# Antibody mutations against a bacterial divalent cation tolerance protein

The target is a bacterial divalent cation tolerance protein, or possibly one domain of it. The antibody Fv sits on a site made of two helices and neighbouring loops.

Target sequence: MRTAGLETAAEYCVVIVTTATEAEALSLADHLVAEHLAACVQILPIQSIYRWQGAVHRDPEWQLLIKTPIALFEPVRDRLLALHSYEVPEIIALPIIAGSPAYLNWIKEQTHKPSRG

Starting Fv: VH: EVQLQESGPSLVKPSQTLSLTCSVTGDSVTSDWWSWIRKFPGNKLEYMGYITSSGGTYYHPSLKSRISITRDTSKNQYYLQLNSVTTEDTATYYCASFPLDVWGAGTTVTVSS VL: DIVLTQSPATLSVTPGDSVSLSCRASQSVGSFLHWYQQKSHESPRLLIKYISLLESGIPSRFSGSGSGTDFTLSINSVETEDFGMYFCQQSLKLPATFGGGTKLEIK

Here is the predicted structure of the unmutated complex.
Amino acid sequence: MRTAGLETAAEYCVVIVTTATEAEALSLADHLVAEHLAACVQILPIQSIYRWQGAVHRDPEWQLLIKTPIALFEPVRDRLLALHSYEVPEIIALPIIAGSPAYLNWIKEQTHKPSRG
Amino acid sequence: EVQLQESGPSLVKPSQTLSLTCSVTGDSVTSDWWSWIRKFPGNKLEYMGYITSSGGTYYHPSLKSRISITRDTSKNQYYLQLNSVTTEDTATYYCASFPLDVWGAGTTVTVSS
Amino acid sequence: DIVLTQSPATLSVTPGDSVSLSCRASQSVGSFLHWYQQKSHESPRLLIKYISLLESGIPSRFSGSGSGTDFTLSINSVETEDFGMYFCQQSLKLPATFGGGTKLEIK
């Protein structure tokens, strides 16, 4: 599947964003999953070293790995911007160039709520 | 297939408490987030609030002092309680999923003496 | 609160006409603009989410466009079952808010 996945345009992505606290990360993740904007959000503690306003900062942070269709990147980005506490949050998308077919289909299913009665 | 059905009184007197029930079938009330919306005479829609899968709530700021949204997981129902109603609370009340892709049939509540 | 202003309030058309319904937000709502249809004696039905994504089961004659503060619902070749009320809704900022609606009626 790796070679076949590399021959097609990516349909899915991992959106990456960081937060200052676990509580914020959990809140963002809960909203994204409840709204069906993400199939899965993985949350990892990280250390960040970065330059901001003329100084180097060293902060513990929390990274979110958000699995979603590329078609939903813009609403995911806009939800994150609306809820994020940072003035300039880092929100980037990494295309998923290959994945197991069952898993990729699951991402699609979890971001397309089934028909209602 | 998720289905929602409102039930409750059609007439409530001013200053009383409006209590409505939403019965959920096809999904667990603890698996998703659930909303209440109302439509006033004149076609104005107002988002009233939601309850999360973990039981947390959000309420419209204009209603926050008098609204309560709760649930009963054993009955697979969630509830709207609106205290101290006035004639301005006369509306059709809807329960709905979060986001608002599945709606109940709606129940009309008149507040009148 | 974000105010959504829909125009026109009423739109009278003949089946087969193509129409556009306008929704304007008092501030940017990003991509969080959704469209609902409500026919007489029915509950609202979601048509389009996130500006332009058609909900499952909705005919392809419906489409949405716009960005930021200005949004349009288009119906290509109106059918008799399309008459009713149309509402836009934003879900970016709490409280979520709805437009005042456009009534689509037969001429």

All structures and effects on binding come from computational prediction, and none is measured. Numbering runs sequentially along each chain, not by an antibody scheme. Antibody residues carry VH or VL; all others belong to the target.

Initially, VH Trp33, VH Phe98 and VH Pro99 cover the helix bearing Asp30, His31, Ala34 and Glu35, while VH Asp101 pairs with Lys113. VL Ser31, VL Phe32, VL Ser91 and VL Leu92 meet the helix running from Pro75 to Ala82, and VL Tyr50 rests on Leu37 and Pro75. Each mutant is compared with its parent, the best design so far.

## Mutant 1

With isoleucine in place of VH Trp33, tyrosine in place of VH Phe98 and isoleucine in place of VL Tyr50, the modelled interaction is about as strong as before. VH Ile33 keeps the tryptophan's partners, and VH Tyr98 hydrogen-bonds to Glu35. However, the pose shifts, VL Ile50 trades Leu37 and Pro75 for His112, and VL Ser31 loses its bonds to Asp78. Gains and losses may cancel, and the parent stays.

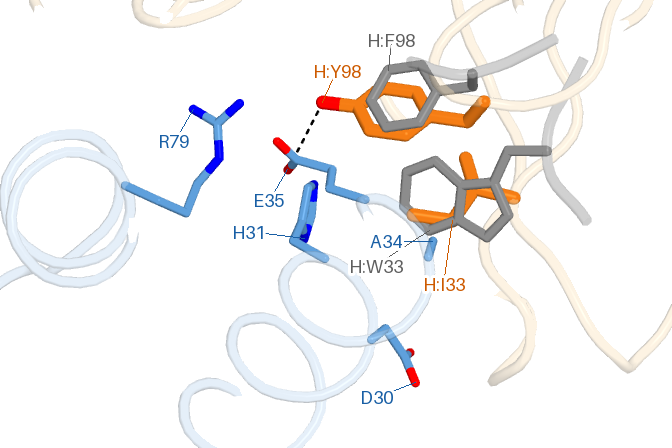
Tyrosine in place of VH Phe98 and isoleucine in place of VH Trp33 near Asp30, His31, Ala34 and Glu35, with old side chains gray, new ones orange and target residues blue. Here and below, any dashes link polar atoms that lie close in one sampled model; the text follows the consensus of the predictions, so the two can differ.

## Mutant 2

Glutamate in place of VH Val102 leaves predicted binding essentially unchanged. The valine lies against Arg116, but the glutamate finds no steady partner despite its complementary charge. VH Asp32 forms a salt bridge with Arg116 instead. The mutation is not kept.

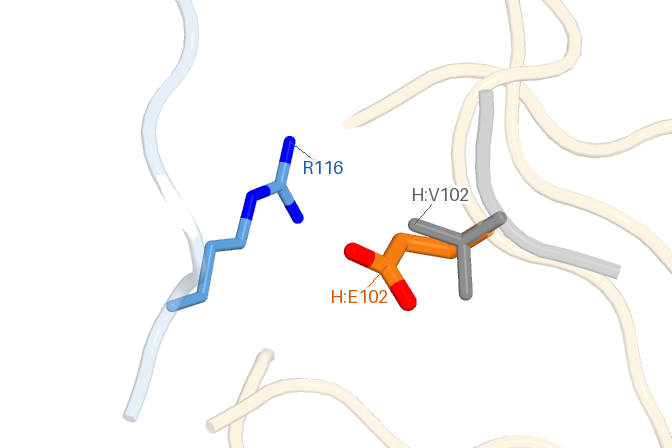
Glutamate in place of VH Val102, with Arg116.

## Mutant 3

Threonine in place of VH Ser97, together with lysine in place of VL Phe32, is predicted to destabilize the complex severely. No reliable pose emerges. In the parent, VH Ser97 only grazes Lys113, whereas VL Phe32 nestles against Leu37, Pro75, Asp78 and Arg79. A positive charge between nonpolar residues and an arginine is a plausible cause, though the mutations are not separated.

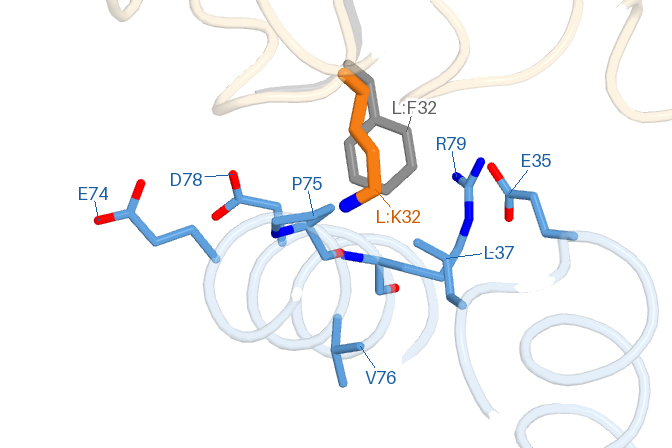
Lysine in place of VL Phe32, laid onto the parent's pose, near Leu37, Pro75, Asp78 and Arg79.

## Mutant 4

Leucine in place of VH Phe98, tyrosine in place of VH Pro99 and glutamine in place of VL Phe32 give a comparable predicted binder. VH Leu98 keeps Ala34, and VH Tyr99 covers both Ala34 and Glu35. VL Gln32 exchanges the ring's packing for a hydrogen bond to the Pro75 backbone, while VL Tyr50 gains one to Glu35. Polar bonds may offset the lost packing. The parent is retained.

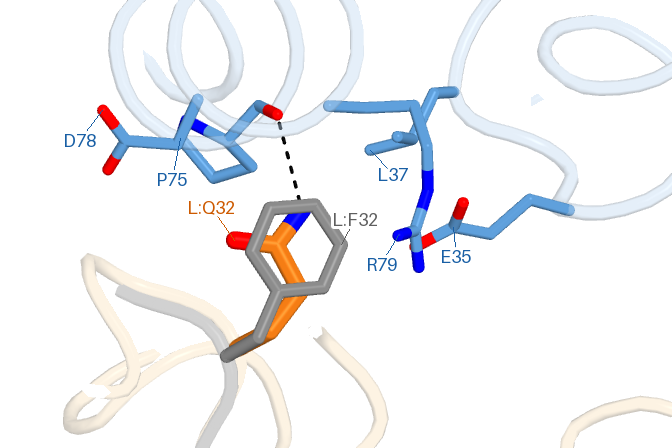
Glutamine in place of VL Phe32, near Leu37, Pro75, Asp78 and Arg79.

## Mutant 5

This mutant has leucine in place of VL Gly30, tyrosine in place of VL Phe32 and asparagine in place of VL Leu92. It is a far poorer predicted binder, with no trustworthy pose. All three positions adjoin Asp78 in the parent. Added bulk at VL 30 and VL 32 could crowd that helix, while asparagine removes a nonpolar partner for Ala82, but no single cause can be identified.

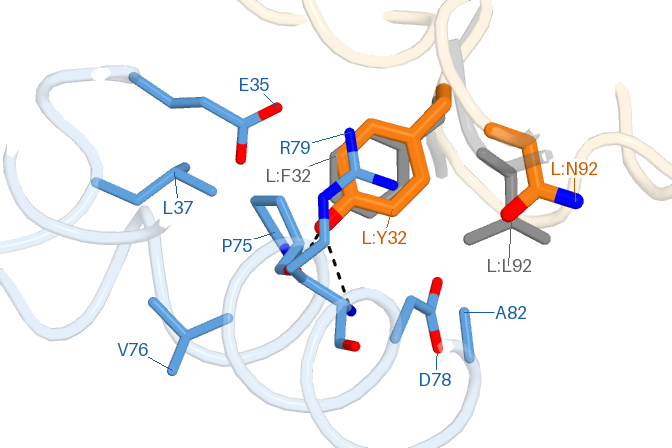
Tyrosine in place of VL Phe32 and asparagine in place of VL Leu92, near Pro75, Asp78, Arg79 and Ala82.

## Mutant 6

Proline in place of VH Tyr50 and phenylalanine in place of VL Leu92 make little difference to the modelled interaction. VH 50 loses only a glancing contact with His31. VL Phe92 keeps Ala82 and the backbone bond to Arg79, but not Asp78. Elsewhere, VH Trp33 leaves Asp30 and His31, and VH Asp32 bonds to His36. Neither mutation is adopted.

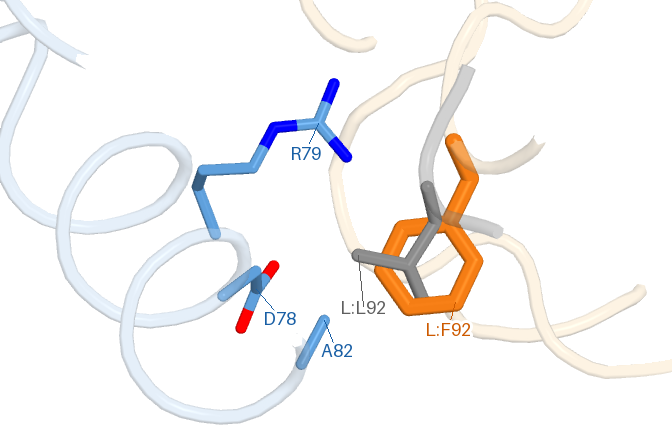
Phenylalanine in place of VL Leu92, beside Asp78, Arg79 and Ala82.

## Mutant 7

Threonine in place of VH Trp33 is predicted to stabilize the complex. The small side chain gives up the tryptophan's steady contacts with Asp30, His31 and Ala34, and some packing by VH Phe98, VH Pro99 and VL Leu92 also disappears. VH Asp32 gains a hydrogen bond to His36, but the contacts do not readily explain the improvement. This mutant becomes the parent.

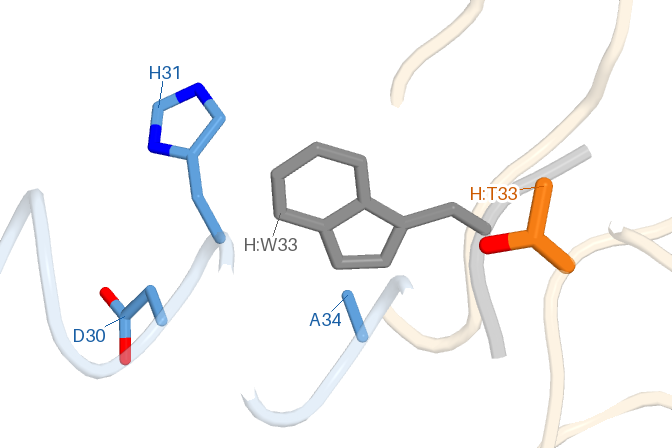
Threonine in place of VH Trp33, facing Asp30, His31 and Ala34.

## Mutant 8

With isoleucine in place of VL Ser31 and tyrosine in place of VL Phe32, the modelled interaction gets much weaker. The serine bonds to Asp78 through both side chain and backbone; the isoleucine merely touches Pro75. VL Tyr32 bonds to the Pro75 backbone but loses Leu37 and Asp78, and the pose shifts. Losing the grip on Asp78 may contribute, although mutant 1 absorbs the loss of those hydrogen bonds.

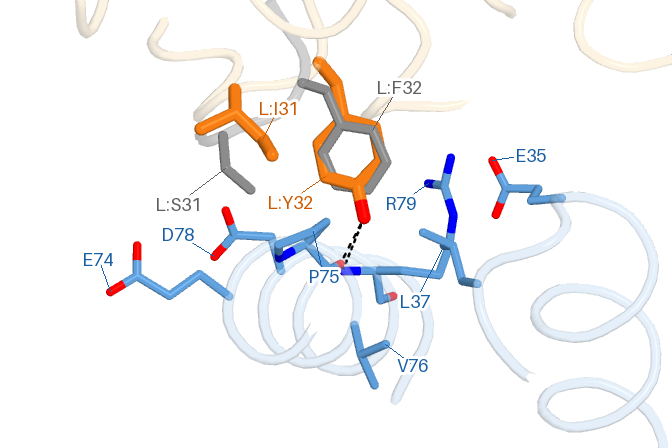
Tyrosine in place of VL Phe32 and isoleucine in place of VL Ser31, near Leu37, Pro75, Asp78 and Arg79.

## Mutant 9

Leucine in place of VL Ser31 yields a much poorer predicted binder, for which no dependable pose is found. Here the position is tested alone. Leucine, like isoleucine, is larger than serine and has no hydroxyl for the Asp78 carboxylate, suggesting that this spot needs a small hydrogen-bond donor.

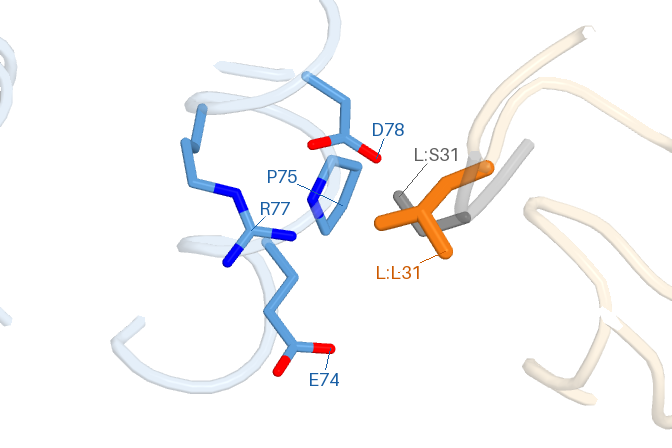
Leucine in place of VL Ser31, near Glu74, Pro75, Arg77 and Asp78.

## Mutant 10

Predicted binding holds steady with leucine in place of VL Phe32. Leucine keeps Pro75 and Arg79 while releasing Leu37 and Asp78. New hydrogen bonds join VL Ser31 to the Glu74 backbone and the VH Phe98 backbone to Lys113. The aromatic ring appears dispensable, but the parent stands.

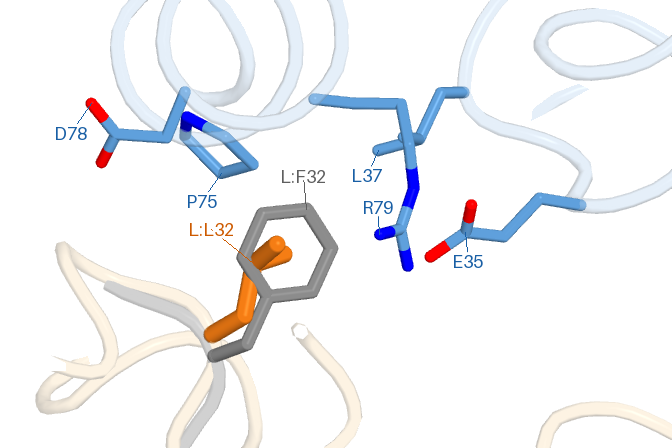
Leucine in place of VL Phe32, among Leu37, Pro75, Asp78 and Arg79.

## Mutant 11

Aspartate in place of VL Tyr50 and histidine in place of VL Ser91 are predicted to destabilize the complex. The tyrosine covers Leu37, Leu72 and Pro75, a nonpolar patch ill suited to a short, charged side chain, and the aspartate makes no lasting contact. VL His91 still bonds to Arg79, but the pose moves and VL Ser31 loses Pro75 and its backbone bond to Asp78. Uncovering the patch is a likely contributor.

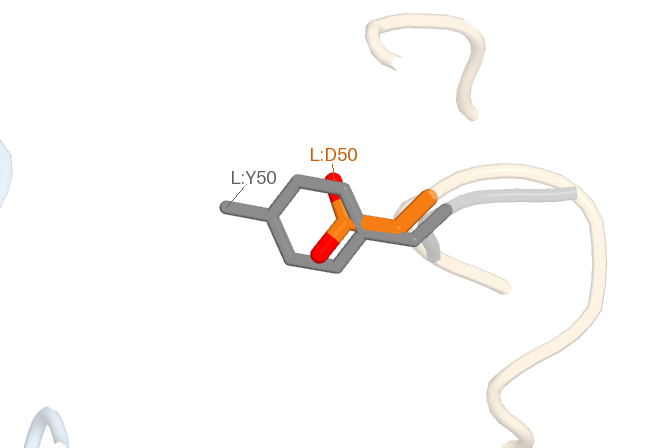
Aspartate in place of VL Tyr50, with the parent laid onto the new pose and no target residue close enough to draw.

## Mutant 12

Arginine in place of VH Asp32, lysine in place of VH Ser97 and isoleucine in place of VL Phe32 make the modelled interaction weaker. The aspartate's hydrogen bond to His36 and salt bridge with Lys113 vanish. Neither new positive side chain finds a steady partner, perhaps because Lys113 repels them. In the shifted pose, VL Ile32 keeps Asp78 and Arg79 but loses Leu37 and Pro75, so the cost may be shared.

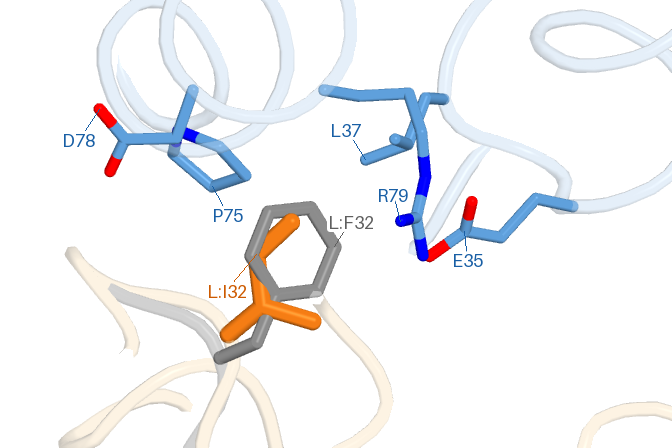
Isoleucine in place of VL Phe32, near Leu37, Pro75, Asp78 and Arg79.

## Mutant 13

Serine in place of VH Asp32, combined with glycine in place of VL Ser56, is predicted to destabilize the complex greatly. VH 32 again loses His36 and Lys113, whereas VL 56 only swaps a faint contact with His112 for one with Ser115. Alongside mutant 12, this suggests that the negative charge matters, although neither mutant isolates it.

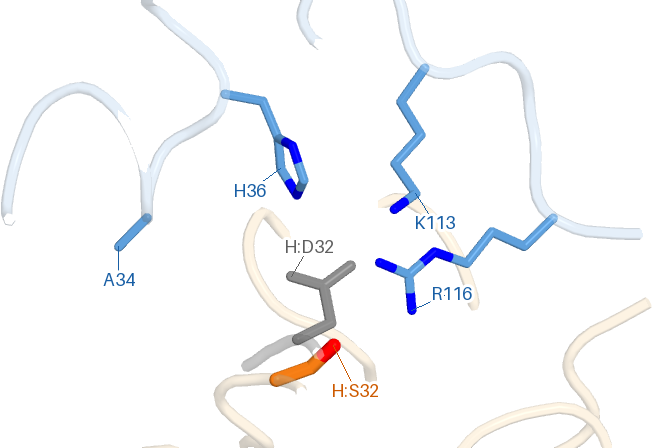
Serine in place of VH Asp32, with Ala34, His36, Lys113 and Arg116.

## Mutant 14

Threonine in place of VL Ser31, leucine in place of VL Phe32 and tryptophan in place of VL Leu92 produce a better predicted binder. Threonine retains a hydroxyl and the bonds to Asp78, also leaning against that residue and bonding to the Glu74 backbone. VL Leu32 contacts Pro75, Asp78 and Arg79. The broad ring of VL Trp92 spans Asp78, Leu81 and Ala82, though the backbone bond to Arg79 is lost. VL Tyr50 also bonds to Glu35.

Fuller coverage of the Asp78 helix plausibly explains the gain. The leucine is neutral alone, and the other mutations are not isolated. All three pass into the new parent.

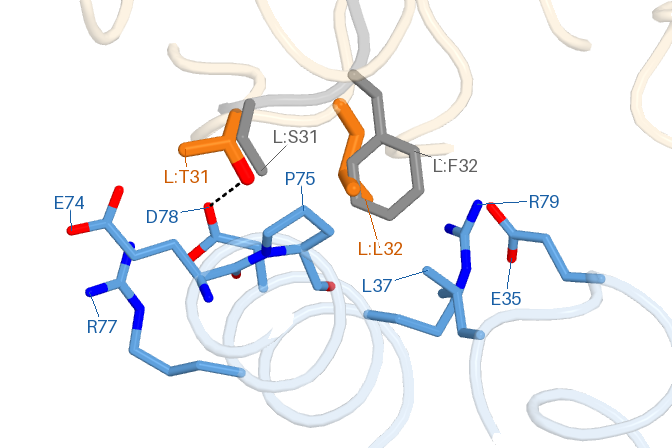
Leucine in place of VL Phe32 and threonine in place of VL Ser31, beside Glu74, Pro75, Asp78 and Arg79.

## Mutant 15

With serine in place of VH Val102 and tyrosine in place of VL Trp92, predicted stability is much the same. The serine brushes Arg116, where the valine now has no steady contact. The tyrosine keeps only Ala82, while the VL Ser56 backbone gains a bond to Ser115. Tryptophan's longer reach seems inessential in this combination. The parent is unchanged.

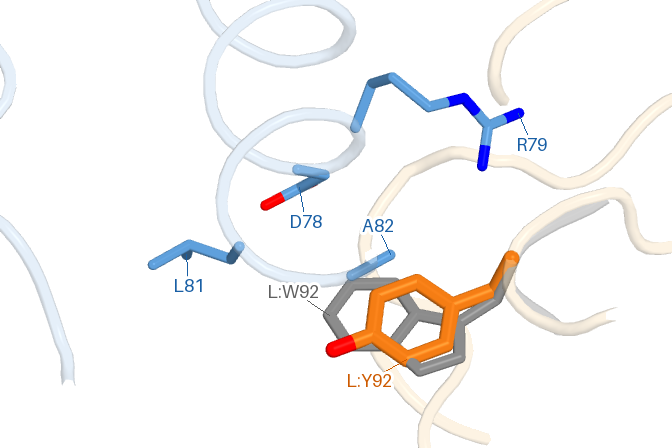
Tyrosine in place of VL Trp92, near Asp78, Arg79, Leu81 and Ala82.

## Mutant 16

Asparagine in place of VL Gly30 has no clear effect on the modelled interaction. It settles against Asp78, which glycine hardly reaches, but VL Thr31 loses its bond to the Glu74 backbone. The exchange appears even and is not carried forward.

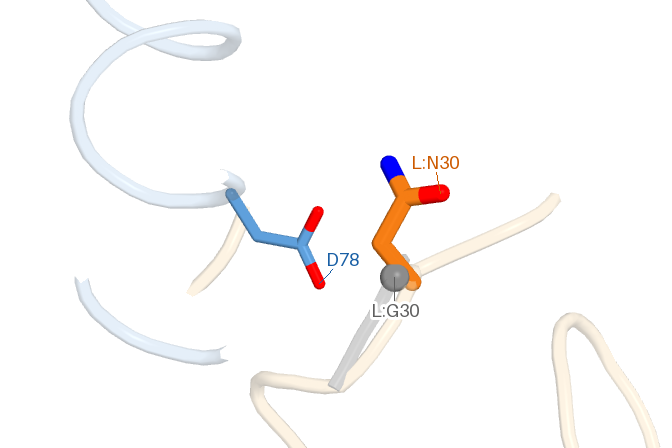
Asparagine in place of VL Gly30, next to Asp78.

## Mutant 17

The mutations are glutamine in place of VH Asp101, tryptophan in place of VL Tyr50 and alanine in place of VL Trp92. The modelled interaction gets far weaker. VH Gln101 contacts Lys113 more closely but carries no charge. VL Trp50 still covers the nonpolar patch, without the hydrogen bond to Glu35. VL Ala92 regains the backbone bond to Arg79 but abandons Asp78, Leu81 and Ala82. Any of these losses could contribute.

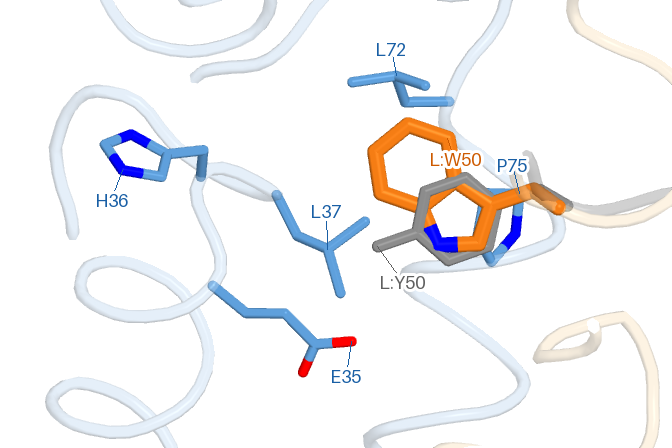
Tryptophan in place of VL Tyr50, near Glu35, Leu37, Leu72 and Pro75.

## Mutant 18

Tryptophan in place of VH Thr33 and serine in place of VL Ala96 are predicted to stabilize the complex, and both are kept. Where threonine only skims Ala34, the restored tryptophan covers Asp30, His31 and Ala34, and VH Phe98 gains His31. VL Thr31 loses its Glu74 bond, and VL 96 has no steady target contact either way. Since removing this tryptophan helps in mutant 7, its value may depend on the altered VL, or VL Ser96 may act indirectly.

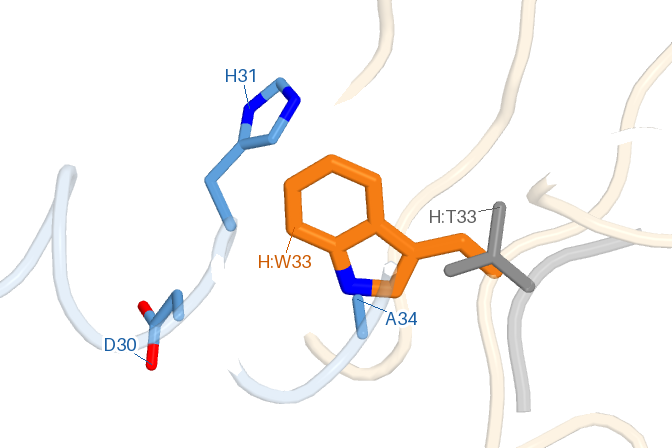
Tryptophan in place of VH Thr33, against Asp30, His31 and Ala34.

## The final design and what the target favors

Mutant 18 is the best design overall, a far better predicted binder than the start, with a confidently modelled interface. Its VH is back to the original sequence, and its changes are VL Thr31, VL Leu32, VL Trp92 and VL Ser96.

Final Fv: VH: EVQLQESGPSLVKPSQTLSLTCSVTGDSVTSDWWSWIRKFPGNKLEYMGYITSSGGTYYHPSLKSRISITRDTSKNQYYLQLNSVTTEDTATYYCASFPLDVWGAGTTVTVSS VL: DIVLTQSPATLSVTPGDSVSLSCRASQSVGTLLHWYQQKSHESPRLLIKYISLLESGIPSRFSGSGSGTDFTLSINSVETEDFGMYFCQQSWKLPSTFGGGTKLEIK

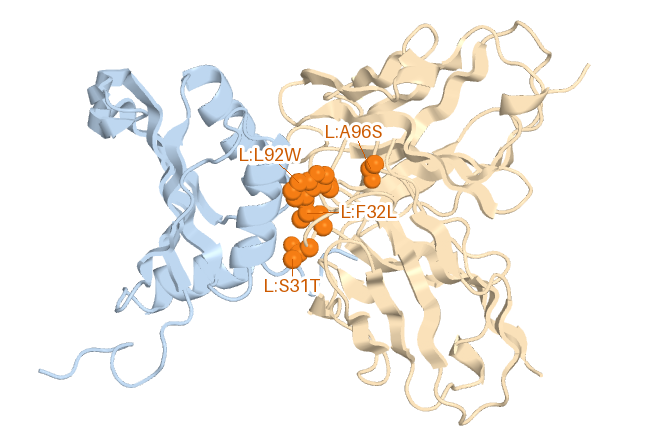
The final complex, with the target pale blue, the Fv pale orange and side chains that differ from the start as orange spheres.

On the Asp78 helix, the predictions favor a small hydroxyl-bearing residue at VL 31, leucine or phenylalanine at VL 32, and a large hydrophobic side chain at VL 92, with VL Ser91 bonding to Arg79. Tyrosine suits VL 50, covering Leu37 and Pro75 while bonding to Glu35.

VH Trp33, VH Phe98 and VH Pro99 cover the other helix, although the preference at VH 33 appears to depend on context. Acidic residues at VH 32 and VH 101 complement Lys113 and Arg116.

The clearest thing to avoid is a bulky nonpolar residue at VL 31. On the less certain evidence of combined mutations, the predictions also disfavor lysine or tyrosine at VL 32, aspartate at VL 50, alanine or asparagine at VL 92, and removing the negative charge at VH 32 or VH 101.